# Antibody variants against a DUF1922 domain-containing protein

The target is a DUF1922 domain-containing protein from a Thorarchaeota archaeon.

Target sequence: MSETRGMIRVYRCSRCHNVGYSRVGEKSDDSMCSLCSATISHSPSAIYVETPEEAQQRMRAMVMRGEFDKPGVKRGLGVKRRVYNIVLSLVETNRGRPVTREQVMQECDDAKIANEKANNFLSQLEDEGLLISDEGLLTVAGGGTA

Starting antibody Fv, numbered sequentially along each chain: VH: QVQLQQSRAELARPGASVKMSCKASGYTFTKYLMQWVKQRPGQALEWIGYIFPDDGSTKNNQKFKDKATLTADKSSSTAYMQLSSLTSDDSAVYYCARMTMGFDYWGQGTTLTVSS VL: DIVLTQSPAILSVTPGDSVSLSCRASQSVLFNLHWYQQRSHESPRLLITYVDYLRSGIPSRFSGNGSGTDFTLNINSVETEDFGMYFCQQLISSPPTFGGGTKLEIK

The two are predicted to dock like this:
Amino acid sequence: MSETRGMIRVYRCSRCHNVGYSRVGEKSDDSMCSLCSATISHSPSAIYVETPEEAQQRMRAMVMRGEFDKPGVKRGLGVKRRVYNIVLSLVETNRGRPVTREQVMQECDDAKIANEKANNFLSQLEDEGLLISDEGLLTVAGGGTA
Amino acid sequence: QVQLQQSRAELARPGASVKMSCKASGYTFTKYLMQWVKQRPGQALEWIGYIFPDDGSTKNNQKFKDKATLTADKSSSTAYMQLSSLTSDDSAVYYCARMTMGFDYWGQGTTLTVSS
Amino acid sequence: DIVLTQSPAILSVTPGDSVSLSCRASQSVLFNLHWYQQRSHESPRLLITYVDYLRSGIPSRFSGNGSGTDFTLNINSVETEDFGMYFCQQLISSPPTFGGGTKLEIK
């Protein structure tokens, strides 16, 4: 019942790829993946929060990041990630506001991504729920402000 | 494209053993757990266990610890499940599935019928 | 083991209806709750991972919500190919467990 009031480690298991969390007293503590029992140690990519509610929010972000690391897609994954990062960067530069598809396509062209590939990956990212498109404007899902 | 191709249907007598296979393609076999799931007709899914093909380590549902033996062959990208001491309760469809952030790809299933 | 209870066991609807399928966990699974569809004579198909992340190729009429112990799969305007079994699954802790399923059938 009484728990140590340490921190919650949000992790992605390198063995089973599941996203979970565990309580630890300090960052140097080891914990175990709740699903496959692999040892979870501190790493620079680990996220530490104080509450389960914060853990849930960070787990959602970590799941999103994992979509780009799925096996079975070797070629083109880097370009798809670059297209996503272009949209994210443009939105951040635009103070979190949506940007036009034209702006995204221009930035992709500047980055030497062919128009056909850029259009295809934008469509894929929308279908996967990573981008939101409305009236010719694009933004990233989970961008903080509604 | 990720595919999991399972071996053909099996017919066995009580007390026998069977070994079924799950051949993976379209991804790096050694980097992901392979899961095994049982489904009796019209019933829910039961998790049997997993194998990590990289090092051969396994974990079984306690219900299946003396029933199912999981192995893998890295060179053929094939996972195997052996069921021993068969009874009529073992009659079911058995699936393999890959683990990522869910069981994202499933084999077509291998039907086992155990009859006296 | 974490028990997942799905309700209703059977849901009879006409194509075009919108439906909600319930999954309740015996203890919190946070967001580590996943949904599968199994059509007759087919293997399960992952629809939604982590409550509300729709898998590539799954129609947008499917959605999920919930957290902790209470979860819902929604199907807006059911189509004929949607009839079949639906299972929830938790992956927060071993052993992974599935719900008993909801059968979606034509009225």

All structures and binding outcomes described here are computed, not measured.

## Round 1. Heavy-chain p.Leu33Ser + p.Phe52Tyr

Heavy-chain Leu33 (CDR-H1) rests against target Cys16, and Phe52 (CDR-H2) against target Arg15. With both replaced, the modelled interaction gets weaker, and the starting design remains the parent sequence. The variant cannot be placed reliably on the target. Lost nonpolar surface at 33 or an awkward hydroxyl at 52 could be responsible.

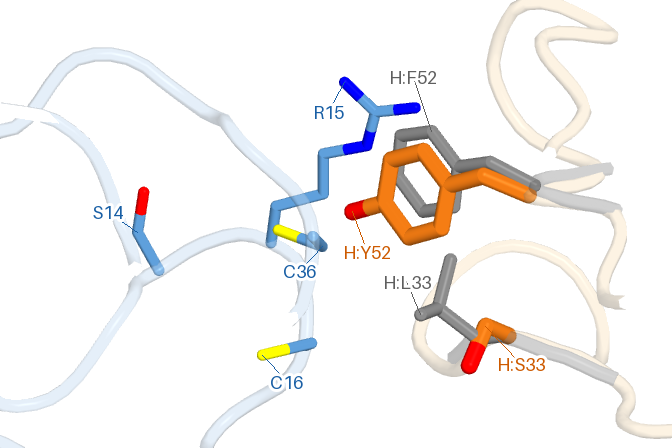
Heavy-chain p.Leu33Ser + p.Phe52Tyr overlaid on the parent pose near target Arg15 and Cys16, with old side chains gray, new ones orange and target residues blue. Only one of the repeated predictions is pictured each time, with dashes for its possible hydrogen bonds; the text goes by what most predictions agree on, which may be fewer bonds.

## Round 2. Light-chain p.Phe31Tyr + p.Leu91Met

Light-chain Phe31 (CDR-L1) lies against target Gln56 and Arg60. Leu91 (CDR-L3) touches target Leu35 and hydrogen-bonds through its backbone to Asn18. The pair is predicted to impair binding and is dropped. No dependable pose emerges, so crowding by either longer side chain is only a conjecture.

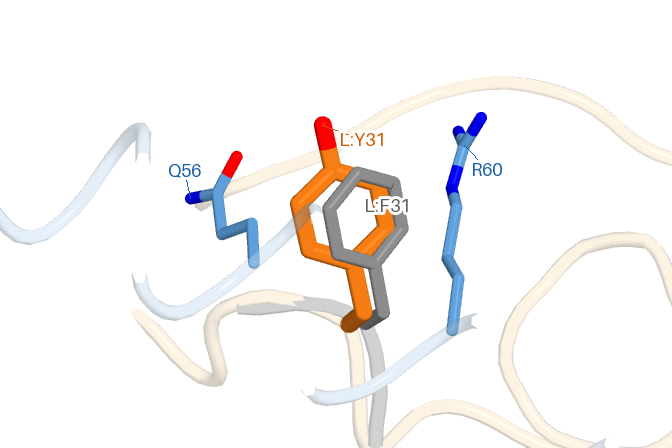
Light-chain p.Phe31Tyr overlaid on the parent pose beside target Gln56 and Arg60.

## Round 3. Heavy-chain p.Ser57Asp

Heavy-chain Ser57 (CDR-H2) hydrogen-bonds to target Arg15. Aspartate leaves predicted binding about the same, so serine stays. The pose shifts and Asp57 forms a salt bridge with Arg15, whose benefit may be offset by the cost of stripping water from charged groups.

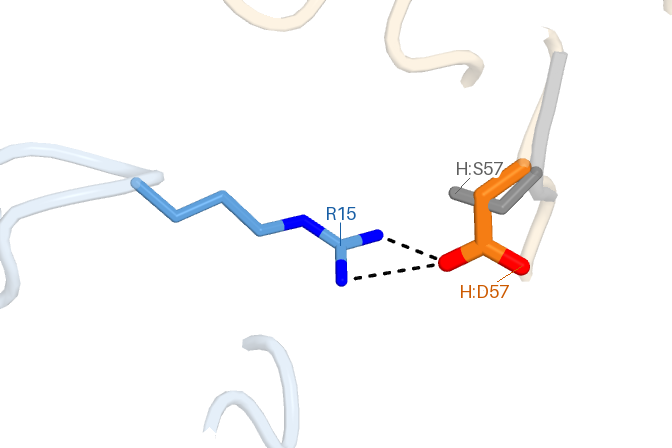
Heavy-chain p.Ser57Asp beside target Arg15, with the old binder overlaid on the new pose.

## Round 4. Heavy-chain p.Tyr32His + light-chain p.Tyr50Trp

Heavy-chain Tyr32 (CDR-H1) leans on target His17. Light-chain Tyr50 (CDR-L2) touches target Val19 and Val63 and hydrogen-bonds to Asn18 and the Val19 backbone. The predicted effect is positive, and this variant becomes the parent sequence.

In a shifted pose, His32 keeps the His17 contact and adds a hydrogen bond to it. Trp50 gives up the tyrosine's hydrogen bonds but reaches Met59 as well as both valines. The new polar bond, the broader hydrophobic contact or both could account for the gain.

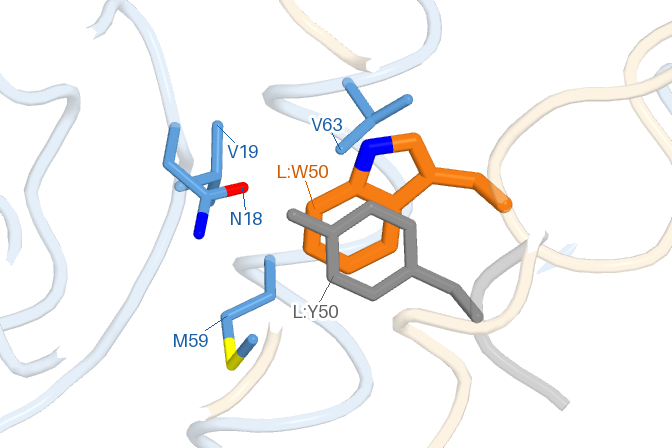
Light-chain p.Tyr50Trp among target Asn18, Val19, Met59 and Val63.

## Round 5. Light-chain p.Leu91Val

Light-chain Leu91 contacts target Leu35 and bonds through its backbone to Asn18. With valine here, the modelled interaction gets stronger, and the change is carried forward.

Val91 keeps both contacts, but the antibody repositions. Heavy-chain Leu33 now reaches target Arg15, heavy-chain Lys59 hydrogen-bonds to target Ser37, and light-chain Phe31 meets target Val63. Heavy-chain Lys31 loses its backbone bond to target His17, and light-chain Trp50 leaves target Met59. The shorter side chain probably lets the wider interface settle more favorably.

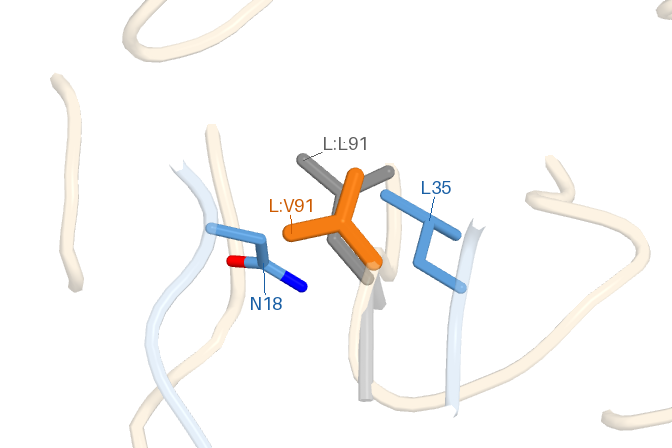
Light-chain p.Leu91Val beside target Asn18 and Leu35.

## Round 6. Light-chain p.Asp52Ser + p.Tyr53Leu

Both positions lie in CDR-L2. Light-chain Asp52, which began in a salt bridge with target Arg60, now has no steady partner, while Tyr53 touches target Val63. The double change is computed to be favorable and joins the parent sequence.

Ser52 hydrogen-bonds to target Lys80, and Leu53 only grazes Val63, Met64 and Lys80. Trading an unpaired charge for a small hydrogen-bonding group is a plausible explanation, although removing the tyrosine's bulk may also contribute.

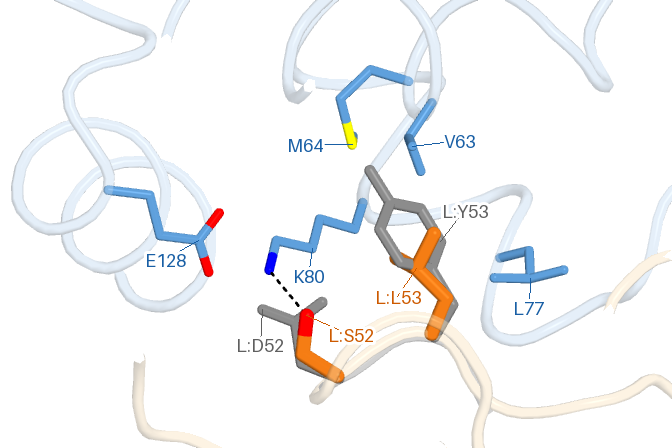
Light-chain p.Asp52Ser + p.Tyr53Leu near target Val63, Met64 and Lys80, with the old binder overlaid on the new pose.

## Round 7. Heavy-chain p.Tyr50Asp

Heavy-chain Tyr50 (CDR-H2) lies against target Cys36 and hydrogen-bonds to its backbone and to Arg15. Aspartate is expected to hurt binding severely, so tyrosine is retained. The variant has no reliable placement. Although its charge complements arginine, aspartate probably lacks the reach and flat surface to replace the ring and its hydroxyl.

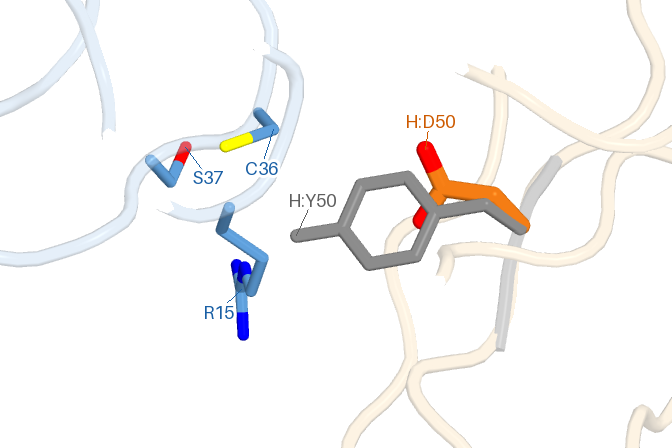
Heavy-chain p.Tyr50Asp overlaid on the parent pose near target Arg15, Cys36 and Ser37.

## Round 8. Light-chain p.Trp50Phe

Light-chain Trp50 sits against target Asn18, Val19 and Val63. The predicted effect of phenylalanine is neutral, and the parent sequence keeps tryptophan. Phe50 loses Asn18 but still covers both valines, suggesting that this hydrophobic patch is what matters and that either ring can serve it.

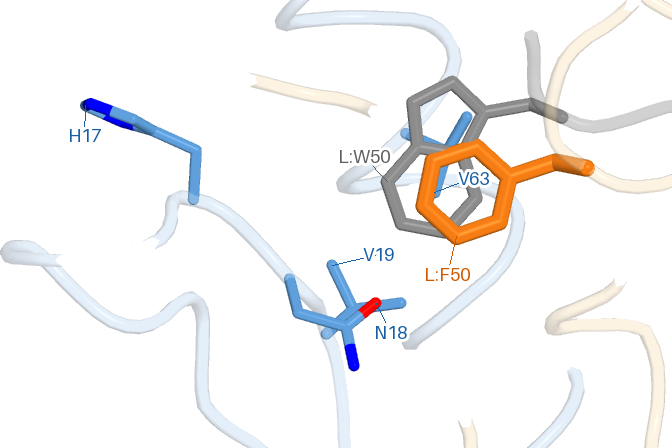
Light-chain p.Trp50Phe beside target Asn18, Val19 and Val63.

## Round 9. Light-chain p.Asn32Arg + p.Ile92Gly

Light-chain Asn32 (CDR-L1) hydrogen-bonds to target Asn18 and the Val19 backbone, while the backbone of Ile92 (CDR-L3) bonds to target Ser34. The modelled interaction gets much weaker, and neither change is kept.

The pose moves. Arg32 retains the Val19 bond and reaches Met59 but loses Asn18, and Gly92 preserves the Ser34 bond. Arginine may be too long for the site that asparagine fits, and glycine may loosen its loop.

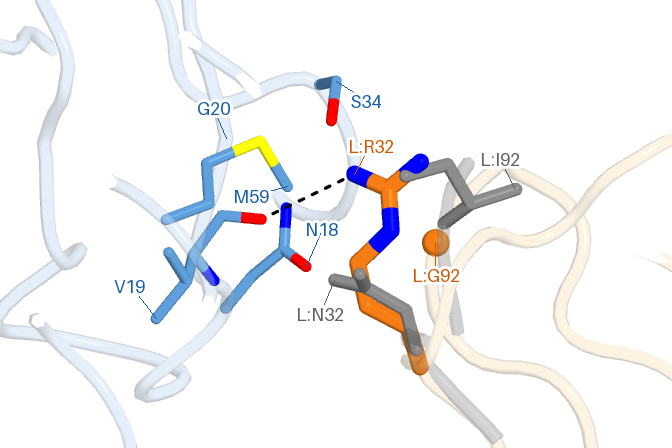
Light-chain p.Asn32Arg + p.Ile92Gly near target Asn18, Val19, Ser34 and Met59.

## Round 10. Heavy-chain p.Leu33Pro + light-chain p.Ser56Tyr

Heavy-chain Leu33 spans target Arg15 and Cys16, whereas light-chain Ser56 (CDR-L2) has no lasting target contact. The combination is computed to be unfavorable and is set aside.

Pro33 keeps only Cys16, and Tyr56 finds target Leu77. As the pose shifts, heavy-chain Asp54 gains a salt bridge to target Arg15, heavy-chain Phe52 meets target Cys36, and heavy-chain Lys31 regains its bond to target His17. However, heavy-chain Tyr50 loses its bond to Arg15, and light-chain Phe31 and Trp50 lose target Val63 and Asn18, respectively. The new contacts apparently do not make up for those displaced.

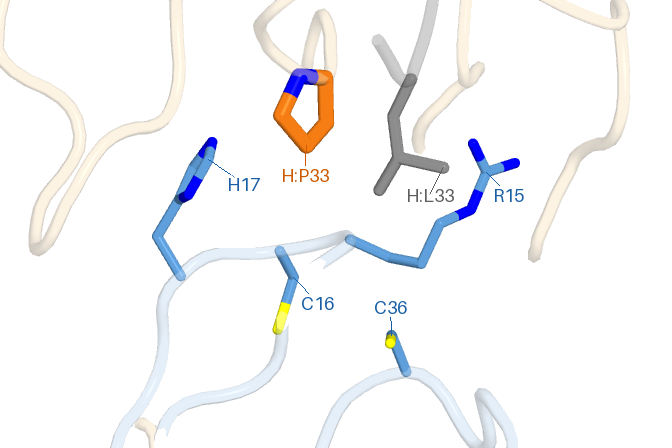
Heavy-chain p.Leu33Pro near target Arg15, Cys16, His17 and Cys36.

## Round 11. Light-chain p.Phe31Asn + p.Ser52Arg

Light-chain Phe31 covers target Met59, Arg60 and Val63, and Ser52 bonds to target Lys80. Together the changes are predicted to impair binding, leaving the parent sequence as it is.

Asn31 merely brushes Arg60, and Arg52 exchanges the Lys80 bond for a marginal contact with target Asp127. Heavy-chain Met101 gains contact with target Val63, but this seems too little to replace the aromatic cover and the hydrogen bond.

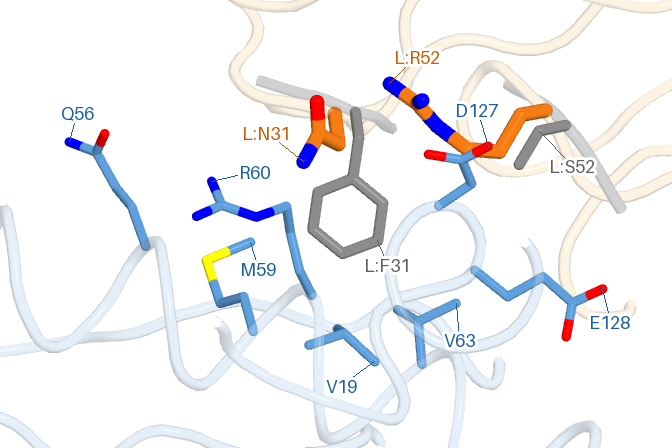
Light-chain p.Phe31Asn + p.Ser52Arg near target Met59, Arg60, Val63 and Asp127.

## Round 12. Light-chain p.Asn32Thr + p.Ser56Thr

Light-chain Asn32 bonds to target Asn18 and the Val19 backbone, while Ser56 has no stable partner. The predicted effect is negative, and the variant is discarded.

Thr32 loses those bonds and only skims Asn18 and Met59. Thr56 remains unengaged, and light-chain Ser94 loses contact with target Leu35. Position 32 is the likelier cause, since threonine lacks an amide that can both donate and accept hydrogen bonds at asparagine's reach.

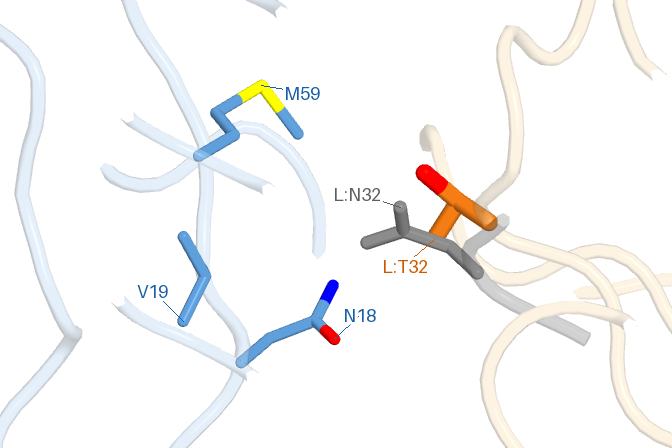
Light-chain p.Asn32Thr beside target Asn18, Val19 and Met59.

## Round 13. Heavy-chain p.Leu33Gln + light-chain p.Arg55Trp

Heavy-chain Leu33 touches target Arg15 and Cys16, and light-chain Arg55 (CDR-L2) makes no persistent target contact. This pair is expected to hurt binding and is not adopted.

Gln33 contacts only Cys16, and Trp55 finds no partner. Target Arg15 gains a salt bridge with heavy-chain Asp55 but loses its bond to heavy-chain Tyr50. The resemblance to round 10 suggests that leucine helps hold Arg15 near that tyrosine, although neither round isolates position 33.

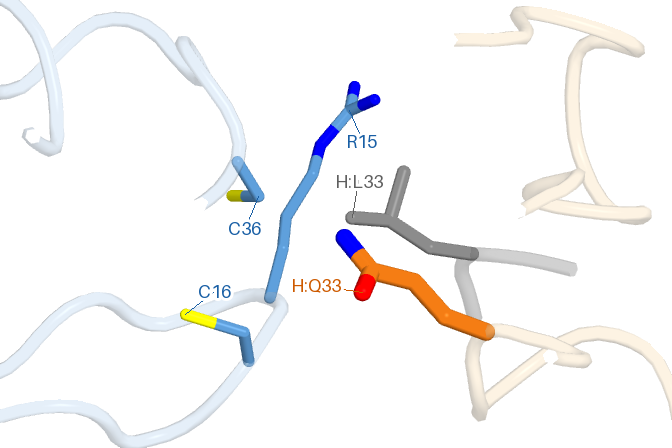
Heavy-chain p.Leu33Gln beside target Arg15, Cys16 and Cys36.

## Round 14. Light-chain p.Phe31Leu

Light-chain Phe31 lies across target Met59, Arg60 and Val63. With leucine, the modelled interaction gets weaker, so phenylalanine stays. Leu31 retains only Arg60, and light-chain Ser94 again loses target Leu35. Hydrophobicity alone appears insufficient, as spanning this helical surface probably takes the breadth of the ring.

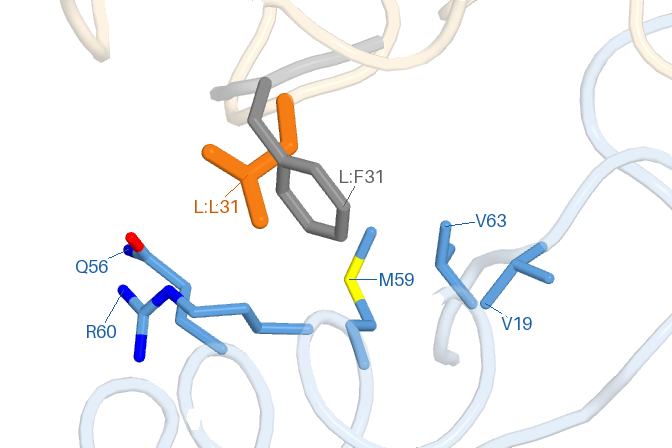
Light-chain p.Phe31Leu near target Met59, Arg60 and Val63.

## The final design and the target's preferences

The best design is the parent sequence established in round 6, carrying heavy-chain p.Tyr32His and light-chain p.Tyr50Trp + p.Asp52Ser + p.Tyr53Leu + p.Leu91Val. Its interface is modelled with confidence, and its predicted binding is far better than at the start.

Final sequence: VH: QVQLQQSRAELARPGASVKMSCKASGYTFTKHLMQWVKQRPGQALEWIGYIFPDDGSTKNNQKFKDKATLTADKSSSTAYMQLSSLTSDDSAVYYCARMTMGFDYWGQGTTLTVSS VL: DIVLTQSPAILSVTPGDSVSLSCRASQSVLFNLHWYQQRSHESPRLLITWVSLLRSGIPSRFSGNGSGTDFTLNINSVETEDFGMYFCQQVISSPPTFGGGTKLEIK

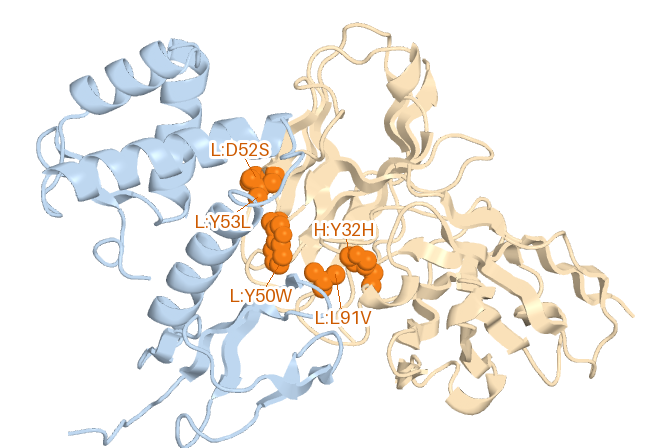
The final complex, with the target pale blue, the binder pale orange and side chains that differ from the start as orange spheres.

Around target Arg15, Cys16 and Cys36, the predictions favor heavy-chain Tyr50, with both ring and hydroxyl, alongside nonpolar Leu33 and Phe52. The evidence for the latter two comes only from paired changes. Heavy-chain position 57 accepts serine or aspartate.

At target Asn18 and Val19, they favor the compact amide of light-chain Asn32. The hydrophobic surface of target Val19, Met59 and Val63 suits phenylalanine at light-chain 31 and tryptophan or phenylalanine at light-chain 50. Valine is preferred to leucine at light-chain 91, beside target Leu35, and the final design pairs a small polar serine at light-chain 52 with target Lys80.

The predictions argue against removing the ring at heavy-chain 50 or light-chain 31, and against sacrificing the hydrogen bonds of light-chain Asn32. They also give no reason to pursue salt bridges to target Arg15, since no variant that gains one is predicted to bind better.